A leucine on a strand of the target, an MBL fold metallo-hydrolase, lies at the heart of this site. The first strand of a 74-residue minibinder pairs with the backbone there, while its helix rests alongside. All structures, and all verdicts on whether binding rises, falls or holds, come from computation rather than measurement.

Target sequence: MSTTLTYTIHTAGDTGLHKSSVLITREREALLVDGQFTLAEQHRVLADIIDSGKELTTVVVTTSDPDYYFGLQVIRQVFPDVRIVATATTVERIEASWEGKLSAWAHLGKNLPTEVIIPEVLEGDRVSIEGHDFELRGGDPDLLWRTEYLWQPEDRAVVGGVLLFDGLPAAGTG

Starting binder: MIVIMDIYAKDSAEAEATAREVLEQIIKEHIDDDDDLSGSEVTINNLTDTKSVEMKLNPDGSVKSAEVRPIKHN

The predicted pose of the binder on its target:
């Protein structure tokens, strides 16, 4: 029986704007850090989840860019009971922006979601798989990074997040 | 230590510099002074130029070396 967490990176190609998702698995359960931008890339992540044989219990969205949540329609359709969570700040930003982003990206055609999944606000500051806690940190506007990440203290793992800087390419982010 | 993050930086030099600063803050916040961080796996994907910065750390968490590679896609 394994006692170790496994971290598998999925990085999208050009059409998915090179966004990273991290699938974290243990013996029976899985946690996905961030969705993908396009339905096609999300299906590729879904295939990895299904092939893992694990039950996906949680998705954490670490930023409000549609690049990290538009594809979650695909995940919800296969795992209807999955928790899809983010901080209150990220949820608020998604709620304020999702319609405009969907409209702006309409040229994606069949890669555009037909339903946008809005994460739920995470109560407290952590999620868990099989008793291993992941702490949702960051989002403090006074820090160098302006997005959130998961901290796993046993592996000393920092997963997720998009580093944005004040002199920024943020105007070019999707 | 395992680090997996995306970044928007104008080039690999800026990505590396930003990653060094972020690592210093993460280590200060989360890591005990006597922990040995050699063997850490650090991957920072720069979404602007589609290259990855991969870092090796000294035992104290300072950056020993950095390599720039194309991002690997699935």

Each variant carries substitutions in the binder and is compared with the incumbent, the best design so far.

## Variant 1

In T18S+Q25S+L37D, binder Gln25 originally rests on target Leu144, while Thr18 and Leu37 graze target Leu163 and Arg156. The variant ranks far worse. It has no reliably modelled placement on the target, so contacts cannot explain the loss.

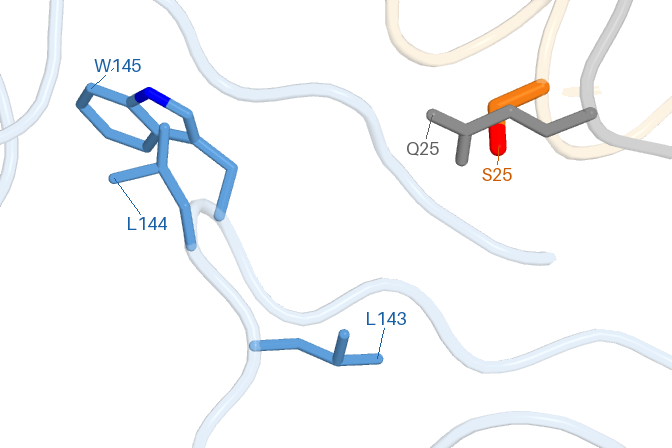
Q25S near target Leu143, Leu144 and Trp145, with the old side chain gray, the new one orange and target residues blue. Only one of the repeated predictions is pictured each time, with dashes for its possible hydrogen bonds; a bond that most other predictions lack is treated as absent in the text.

## Variant 2

M1Q+M5L+L47Q replaces binder residues lying against target Arg156, Val158/Leu163 and His18/Lys19, respectively. Predicted affinity is much lower. The new glutamine at 47 hydrogen-bonds to the target's Leu17 backbone but leaves Lys19. Binder Asp6 gains a salt bridge to that lysine but loses target Tyr68, suggesting a disturbed polar network.

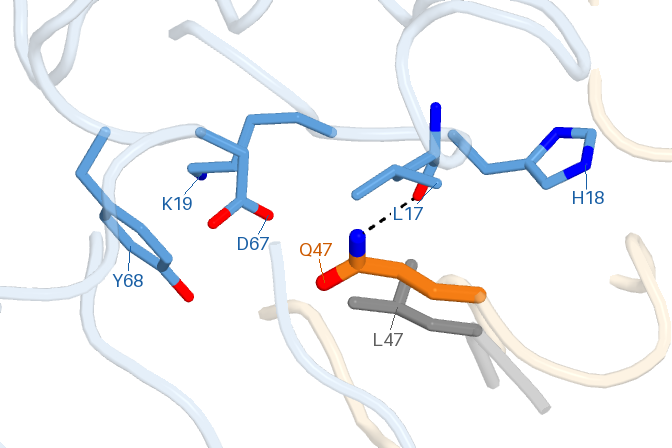
L47Q beside target Leu17, His18 and Lys19.

## Variant 3

I2E+V22I+Q25L alters binder Ile2, which covers target Tyr7 and Ala157, and the helix residues touching target Leu163 and Leu144. The combination is predicted to be severely damaging. Glutamate keeps the backbone pairing but abandons target Tyr7, and binder positions 5 and 22 both lose Leu163. Reduced hydrophobic burial is a plausible cause.

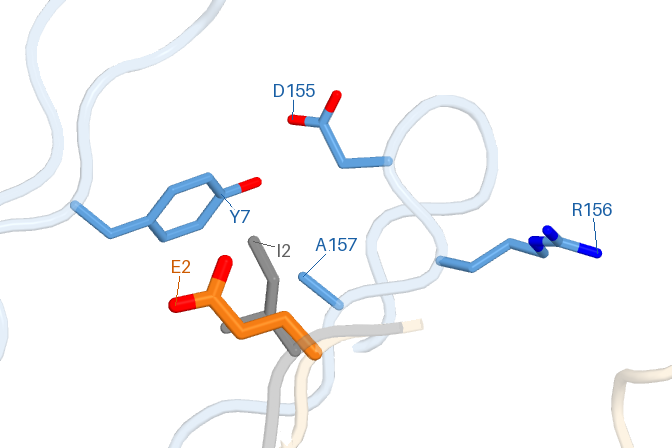
I2E with target Tyr7, Arg156 and Ala157.

## Variant 4

M1I+Y8H+Q25N changes the binder's contacts with target Arg156 and Leu144, along with binder Tyr8, which hydrogen-bonds to target Lys19 and lies on Val162 and Leu164. It ranks much worse. Histidine loses Lys19 and Val162, the asparagine finds no stable partner, and binder Asp6 again parts from target Tyr68. Any of these may contribute.

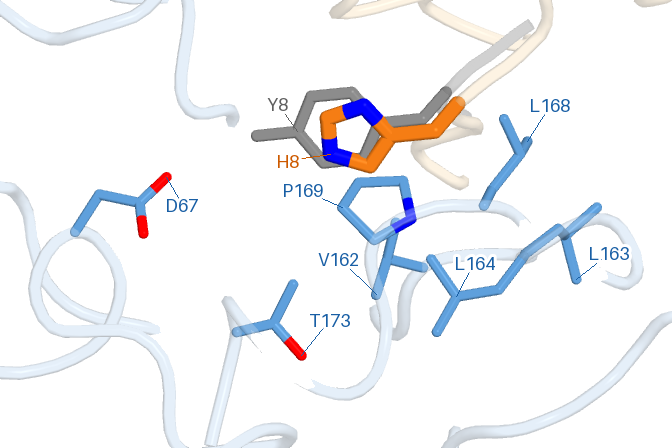
Y8H near target Val162, Leu163 and Leu164.

## Variant 5

In E21Y+V22N+H30N, binder Glu21 starts without a stable partner and Val22 touches target Leu163. Binder His30 meets target Arg137 and Trp151 and hydrogen-bonds to Tyr149. The set is predicted to be tolerated, ranking about level, and the incumbent stays. Binder Asn30 hydrogen-bonds to target Arg137 and keeps Trp151, so one polar contact may replace another. Binder Asn22 adds target Trp145, while the new tyrosine remains unengaged.

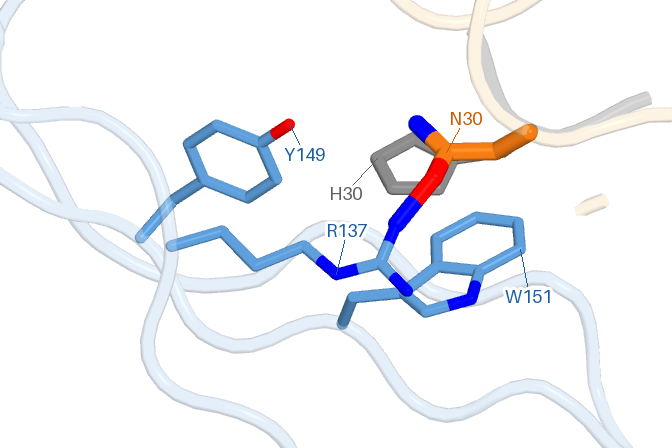
H30N among target Arg137, Tyr149 and Trp151.

## Variant 6

D6N+I26Y+H73N replaces binder Asp6, which hydrogen-bonds to target Ser20 and Tyr68, Ile26 on target Val158, and His73 against target Ala12, Gly13 and His18. Predicted affinity is lower. The tyrosine adds target Tyr149, but binder Asn73 hardly engages and Asn6 loses the Ser20 and Tyr68 bonds. An amide probably accepts hydrogen bonds from these hydroxyls less well than a carboxylate.

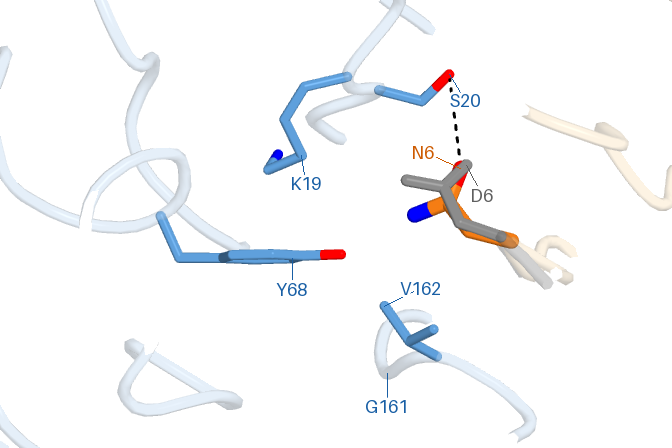
D6N with target Ser20 and Tyr68.

## Variant 7

M1I+M5L+I31A changes binder Met1 on target Arg156, Met5 on target Val158 and Leu163, and Ile31 on target Trp151 and Arg156. The variant ranks far worse. Alanine makes no lasting contact, and the new leucine misses target Leu163. Both variants containing M5L fare badly, so flexible, unbranched methionine may fit better, though neither isolates it.

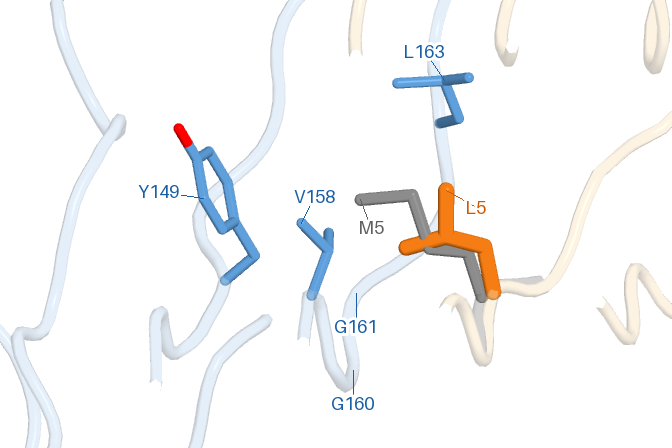
M5L near target Val158 and Leu163.

## Variant 8

D35S+L47Y+H73D affects the binder's salt bridge to target Arg156 and its contacts with the His18/Lys19 and Ala12/Gly13 loops. It is predicted to be highly damaging. Tyrosine retains His18 and Lys19, but serine cannot form the salt bridge, and the binder's tail loses its hydrogen bonds to target Thr11 and Ala12. Weakening separate anchors together probably explains the drop.

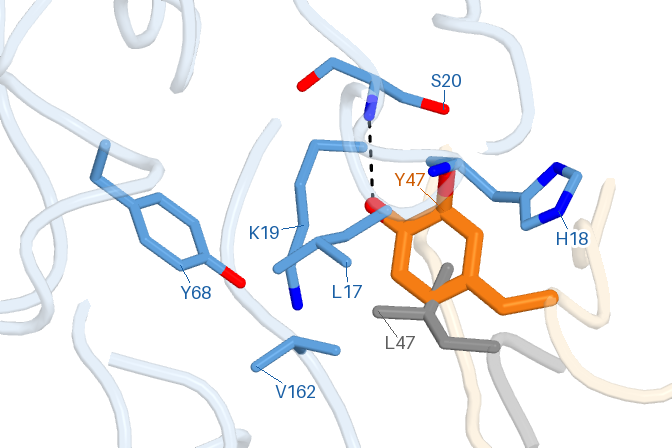
L47Y beside target His18 and Lys19.

## Variant 9

In L47T+T50G+E67T, binder Leu47 and Thr50 both begin against target His18, the leucine also touching Lys19, while binder Glu67 has no stable partner. The variant ranks better and becomes the incumbent. Binder Thr47 keeps both contacts and adds a hydrogen bond from its backbone to His18, which Gly50 only brushes. Smaller side chains may let the loops settle together, although the credit is shared.

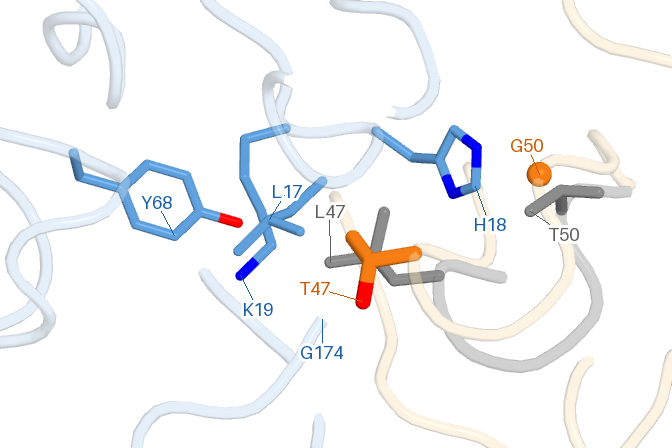
L47T and T50G near target His18 and Lys19.

## Variant 10

Y8E+Q25A+I44F replaces binder Tyr8, now hydrogen-bonded to target Lys19 and Asp65, plus Gln25 and Ile44, neither of which holds a stable contact in the incumbent. Predicted affinity is higher, and all three substitutions are kept. Binder Phe44 reaches target Leu163, and Ala25 fits against target Leu144 and Trp145. Glutamate loses the tyrosine's side-chain hydrogen bonds but retains target Val162 and Leu164, so added nonpolar packing is the likelier source of the gain.

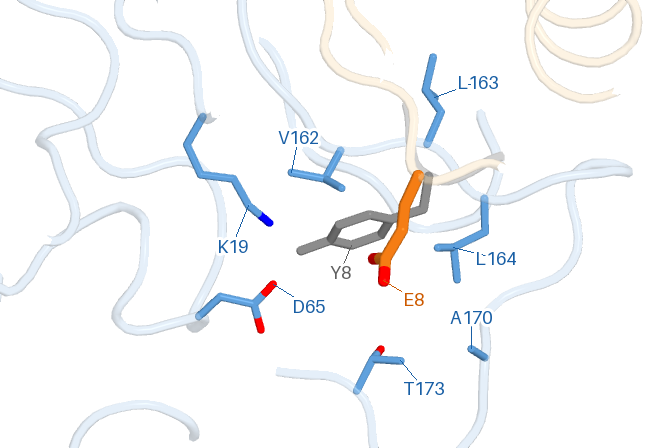
Y8E with target Lys19, Asp65, Val162 and Leu164.

## Variant 11

M5R+D6N+N46M alters binder Met5 on target Val158 and Leu163, Asp6 bonded to target Ser20 and Tyr68, and Asn46 at the fringe of target His18. It ranks worse. Arginine keeps the packing and bonds to the target's Gly160 backbone, but brings charge into nonpolar surroundings. That may be costly, as may binder Asn6 losing both hydroxyl partners and Phe44 leaving target Leu163.

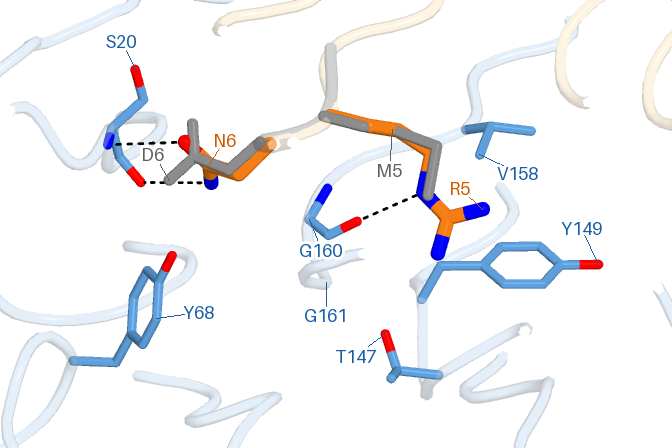
M5R and D6N near target Ser20, Tyr68, Val158 and Gly160.

## Variant 12

In S12D+T18I+V22A, binder Ser12 starts with no stable partner, Thr18 touches target Phe165, and Val22 touches target Trp145 and Leu163. The set is predicted to be advantageous and is carried forward. Binder Ile18 spans target Leu163 and Phe165, Ala22 keeps only Trp145, and the aspartate stays unengaged. Isoleucine suits this nonpolar patch, and the alanine one turn along may make room for it.

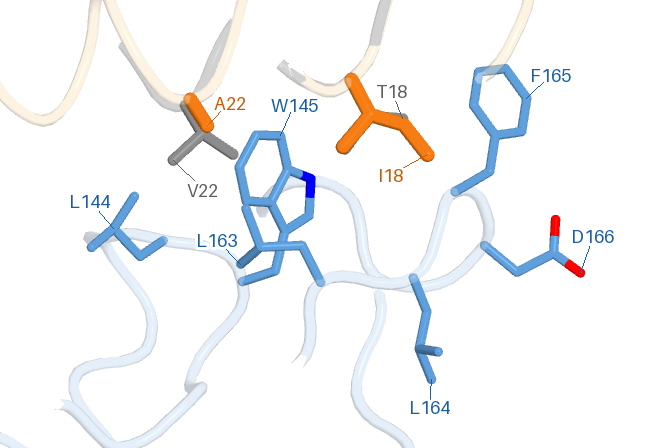
T18I and V22A with target Trp145, Leu163 and Phe165.

## Variant 13

D6N+A25S+N46Q changes binder Asp6, partner of target Ser20 and Tyr68, and two residues that only skim target Leu143/Leu144 and His18. Predicted affinity is lower. Serine skims the same leucines and glutamine finds no stable partner, while asparagine again loses both hydroxyl bonds. With so little else altered, this is the strongest hint that the carboxylate matters.

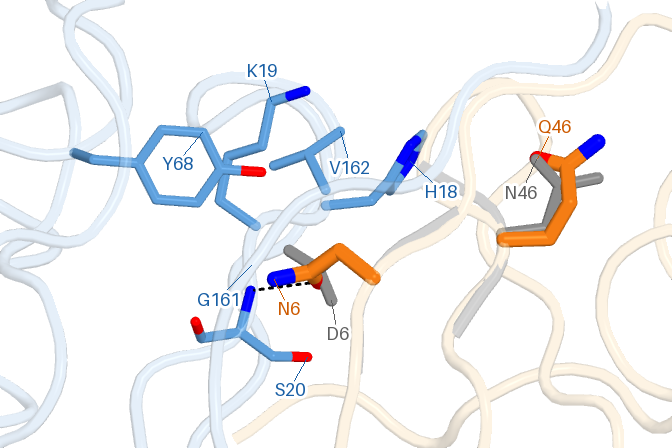
D6N and N46Q near target His18, Ser20 and Tyr68.

## Variant 14

D35E+T47D+G50Q replaces binder Asp35, salt-bridged to target Arg156, Thr47 on target His18 and Lys19, and Gly50 close to His18. The variant ranks worse. Yet glutamate preserves the bridge, binder Asp47 trades His18 for a bridge to Lys19, and Gln50 touches His18 and bonds to target Asp14. These contacts do not explain the decline, though exposed polar pairs often barely repay the cost of shedding water.

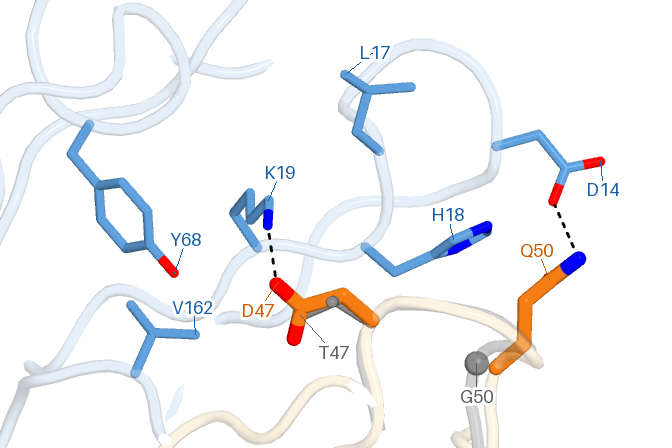
T47D and G50Q with target Asp14, His18 and Lys19.

## Variant 15

I4W+I18F+E21L alters binder Ile4 on target Ile9 and Val22, Ile18 on target Leu163 and Phe165, and Glu21 on target Trp145. It is predicted to be damaging. Tryptophan bonds to target Ser20 but loses Val22, phenylalanine loses Leu163, and leucine shifts to Phe165. The rings probably fit less snugly than the isoleucines.

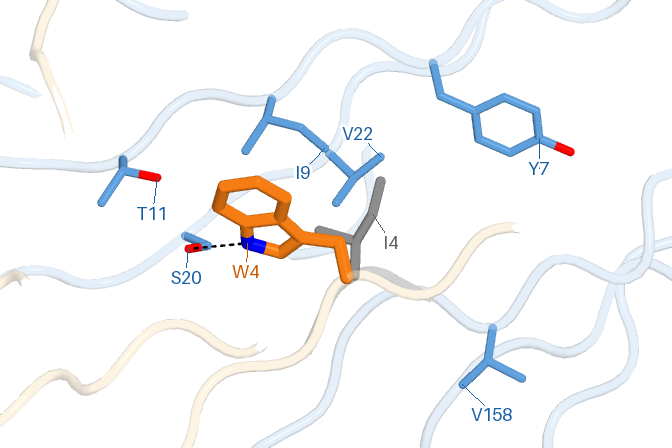
I4W among target Ile9, Ser20 and Val22.

## Variant 16

In A22V+T47P+D49T, binder Ala22 begins on target Trp145, Thr47 on target His18 and Lys19, and Asp49 at the edge of His18. The variant ranks worse. Proline keeps both contacts and threonine has no stable partner. Valine regains target Leu163, but binder Ile18 loses both Leu163 and Phe165, suggesting that extra bulk at 22 displaces it.

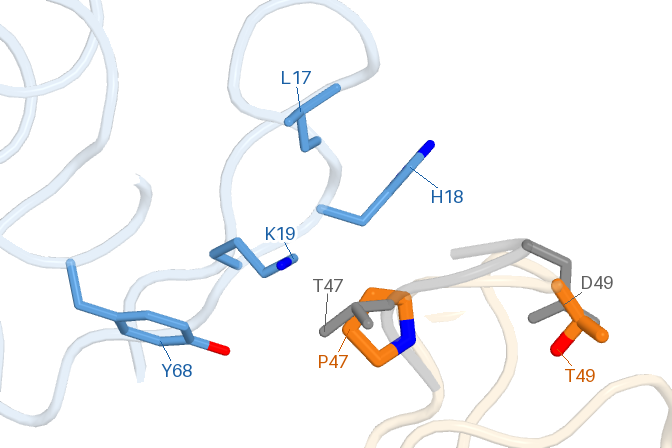
T47P and D49T beside target His18 and Lys19.

## Variant 17

M1Y+I26M+H30L replaces binder Met1 on target Arg156, Ile26 on target Leu144 and Val158, and His30, which touches target Trp151 and bonds to Tyr149. Predicted affinity is far lower. Tyrosine keeps Arg156, but methionine loses Leu144, and binder Glu29 loses its salt bridge to target Arg137. Unlike the asparagine tolerated earlier, leucine at 30 offers no side-chain hydrogen bond, which may loosen this end of the helix.

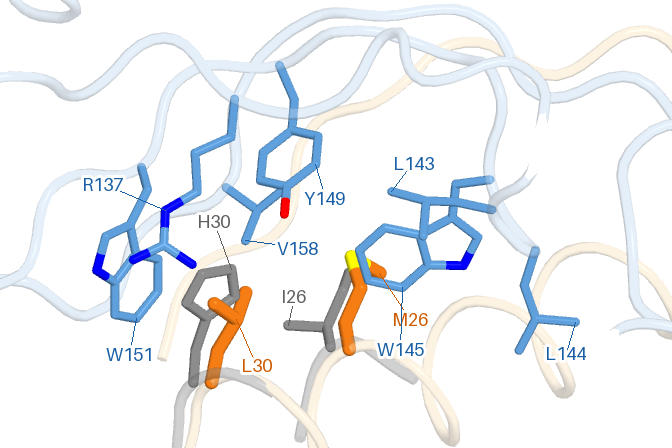
I26M and H30L near target Arg137, Leu144, Tyr149 and Trp151.

## What the target asks of a binder

The best design is variant 12, carrying Y8E+S12D+T18I+V22A+Q25A+I44F+L47T+T50G+E67T. It ranks far better than the start, with a confidently modelled interface.

Final binder: MIVIMDIEAKDDAEAEAIAREALEAIIKEHIDDDDDLSGSEVTFNNTTDGKSVEMKLNPDGSVKSATVRPIKHN

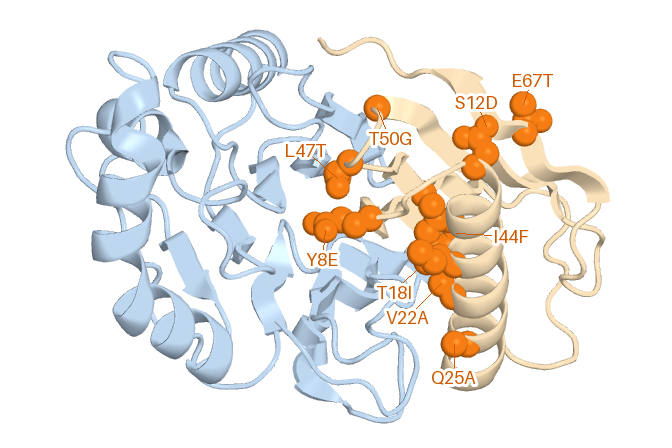
The final complex, with the target pale blue, the binder pale orange and side chains that differ from the start as orange spheres.

Because substitutions came in groups, preferences at single positions are inferences. The predictions favor a binder strand paired with the target backbone from Arg156 to Leu163, with nonpolar Ile2, Ile4, Met5 and Ile7 beside an Asp6 that bonds to target Ser20 and Tyr68. Binder Glu8 forms a salt bridge with target Lys19 in the final model, though it also lies near the like-charged Asp65.

They also favor covering target Leu163 with binder Ile18 and Phe44, with small alanines at 22 and 25 and isoleucine at 26. Around the rim, they favor a hydrogen-bonding side chain at binder position 30, acids at 29 and 35 facing target Arg137 and Arg156, and compact Thr47 and Gly50 beside target His18.

They weigh against neutralizing binder Asp6, putting charge at 2 or 5, branching at 5, using aromatic rings at 4 or 18, and trimming away the contacts of binder Ile31 and His73.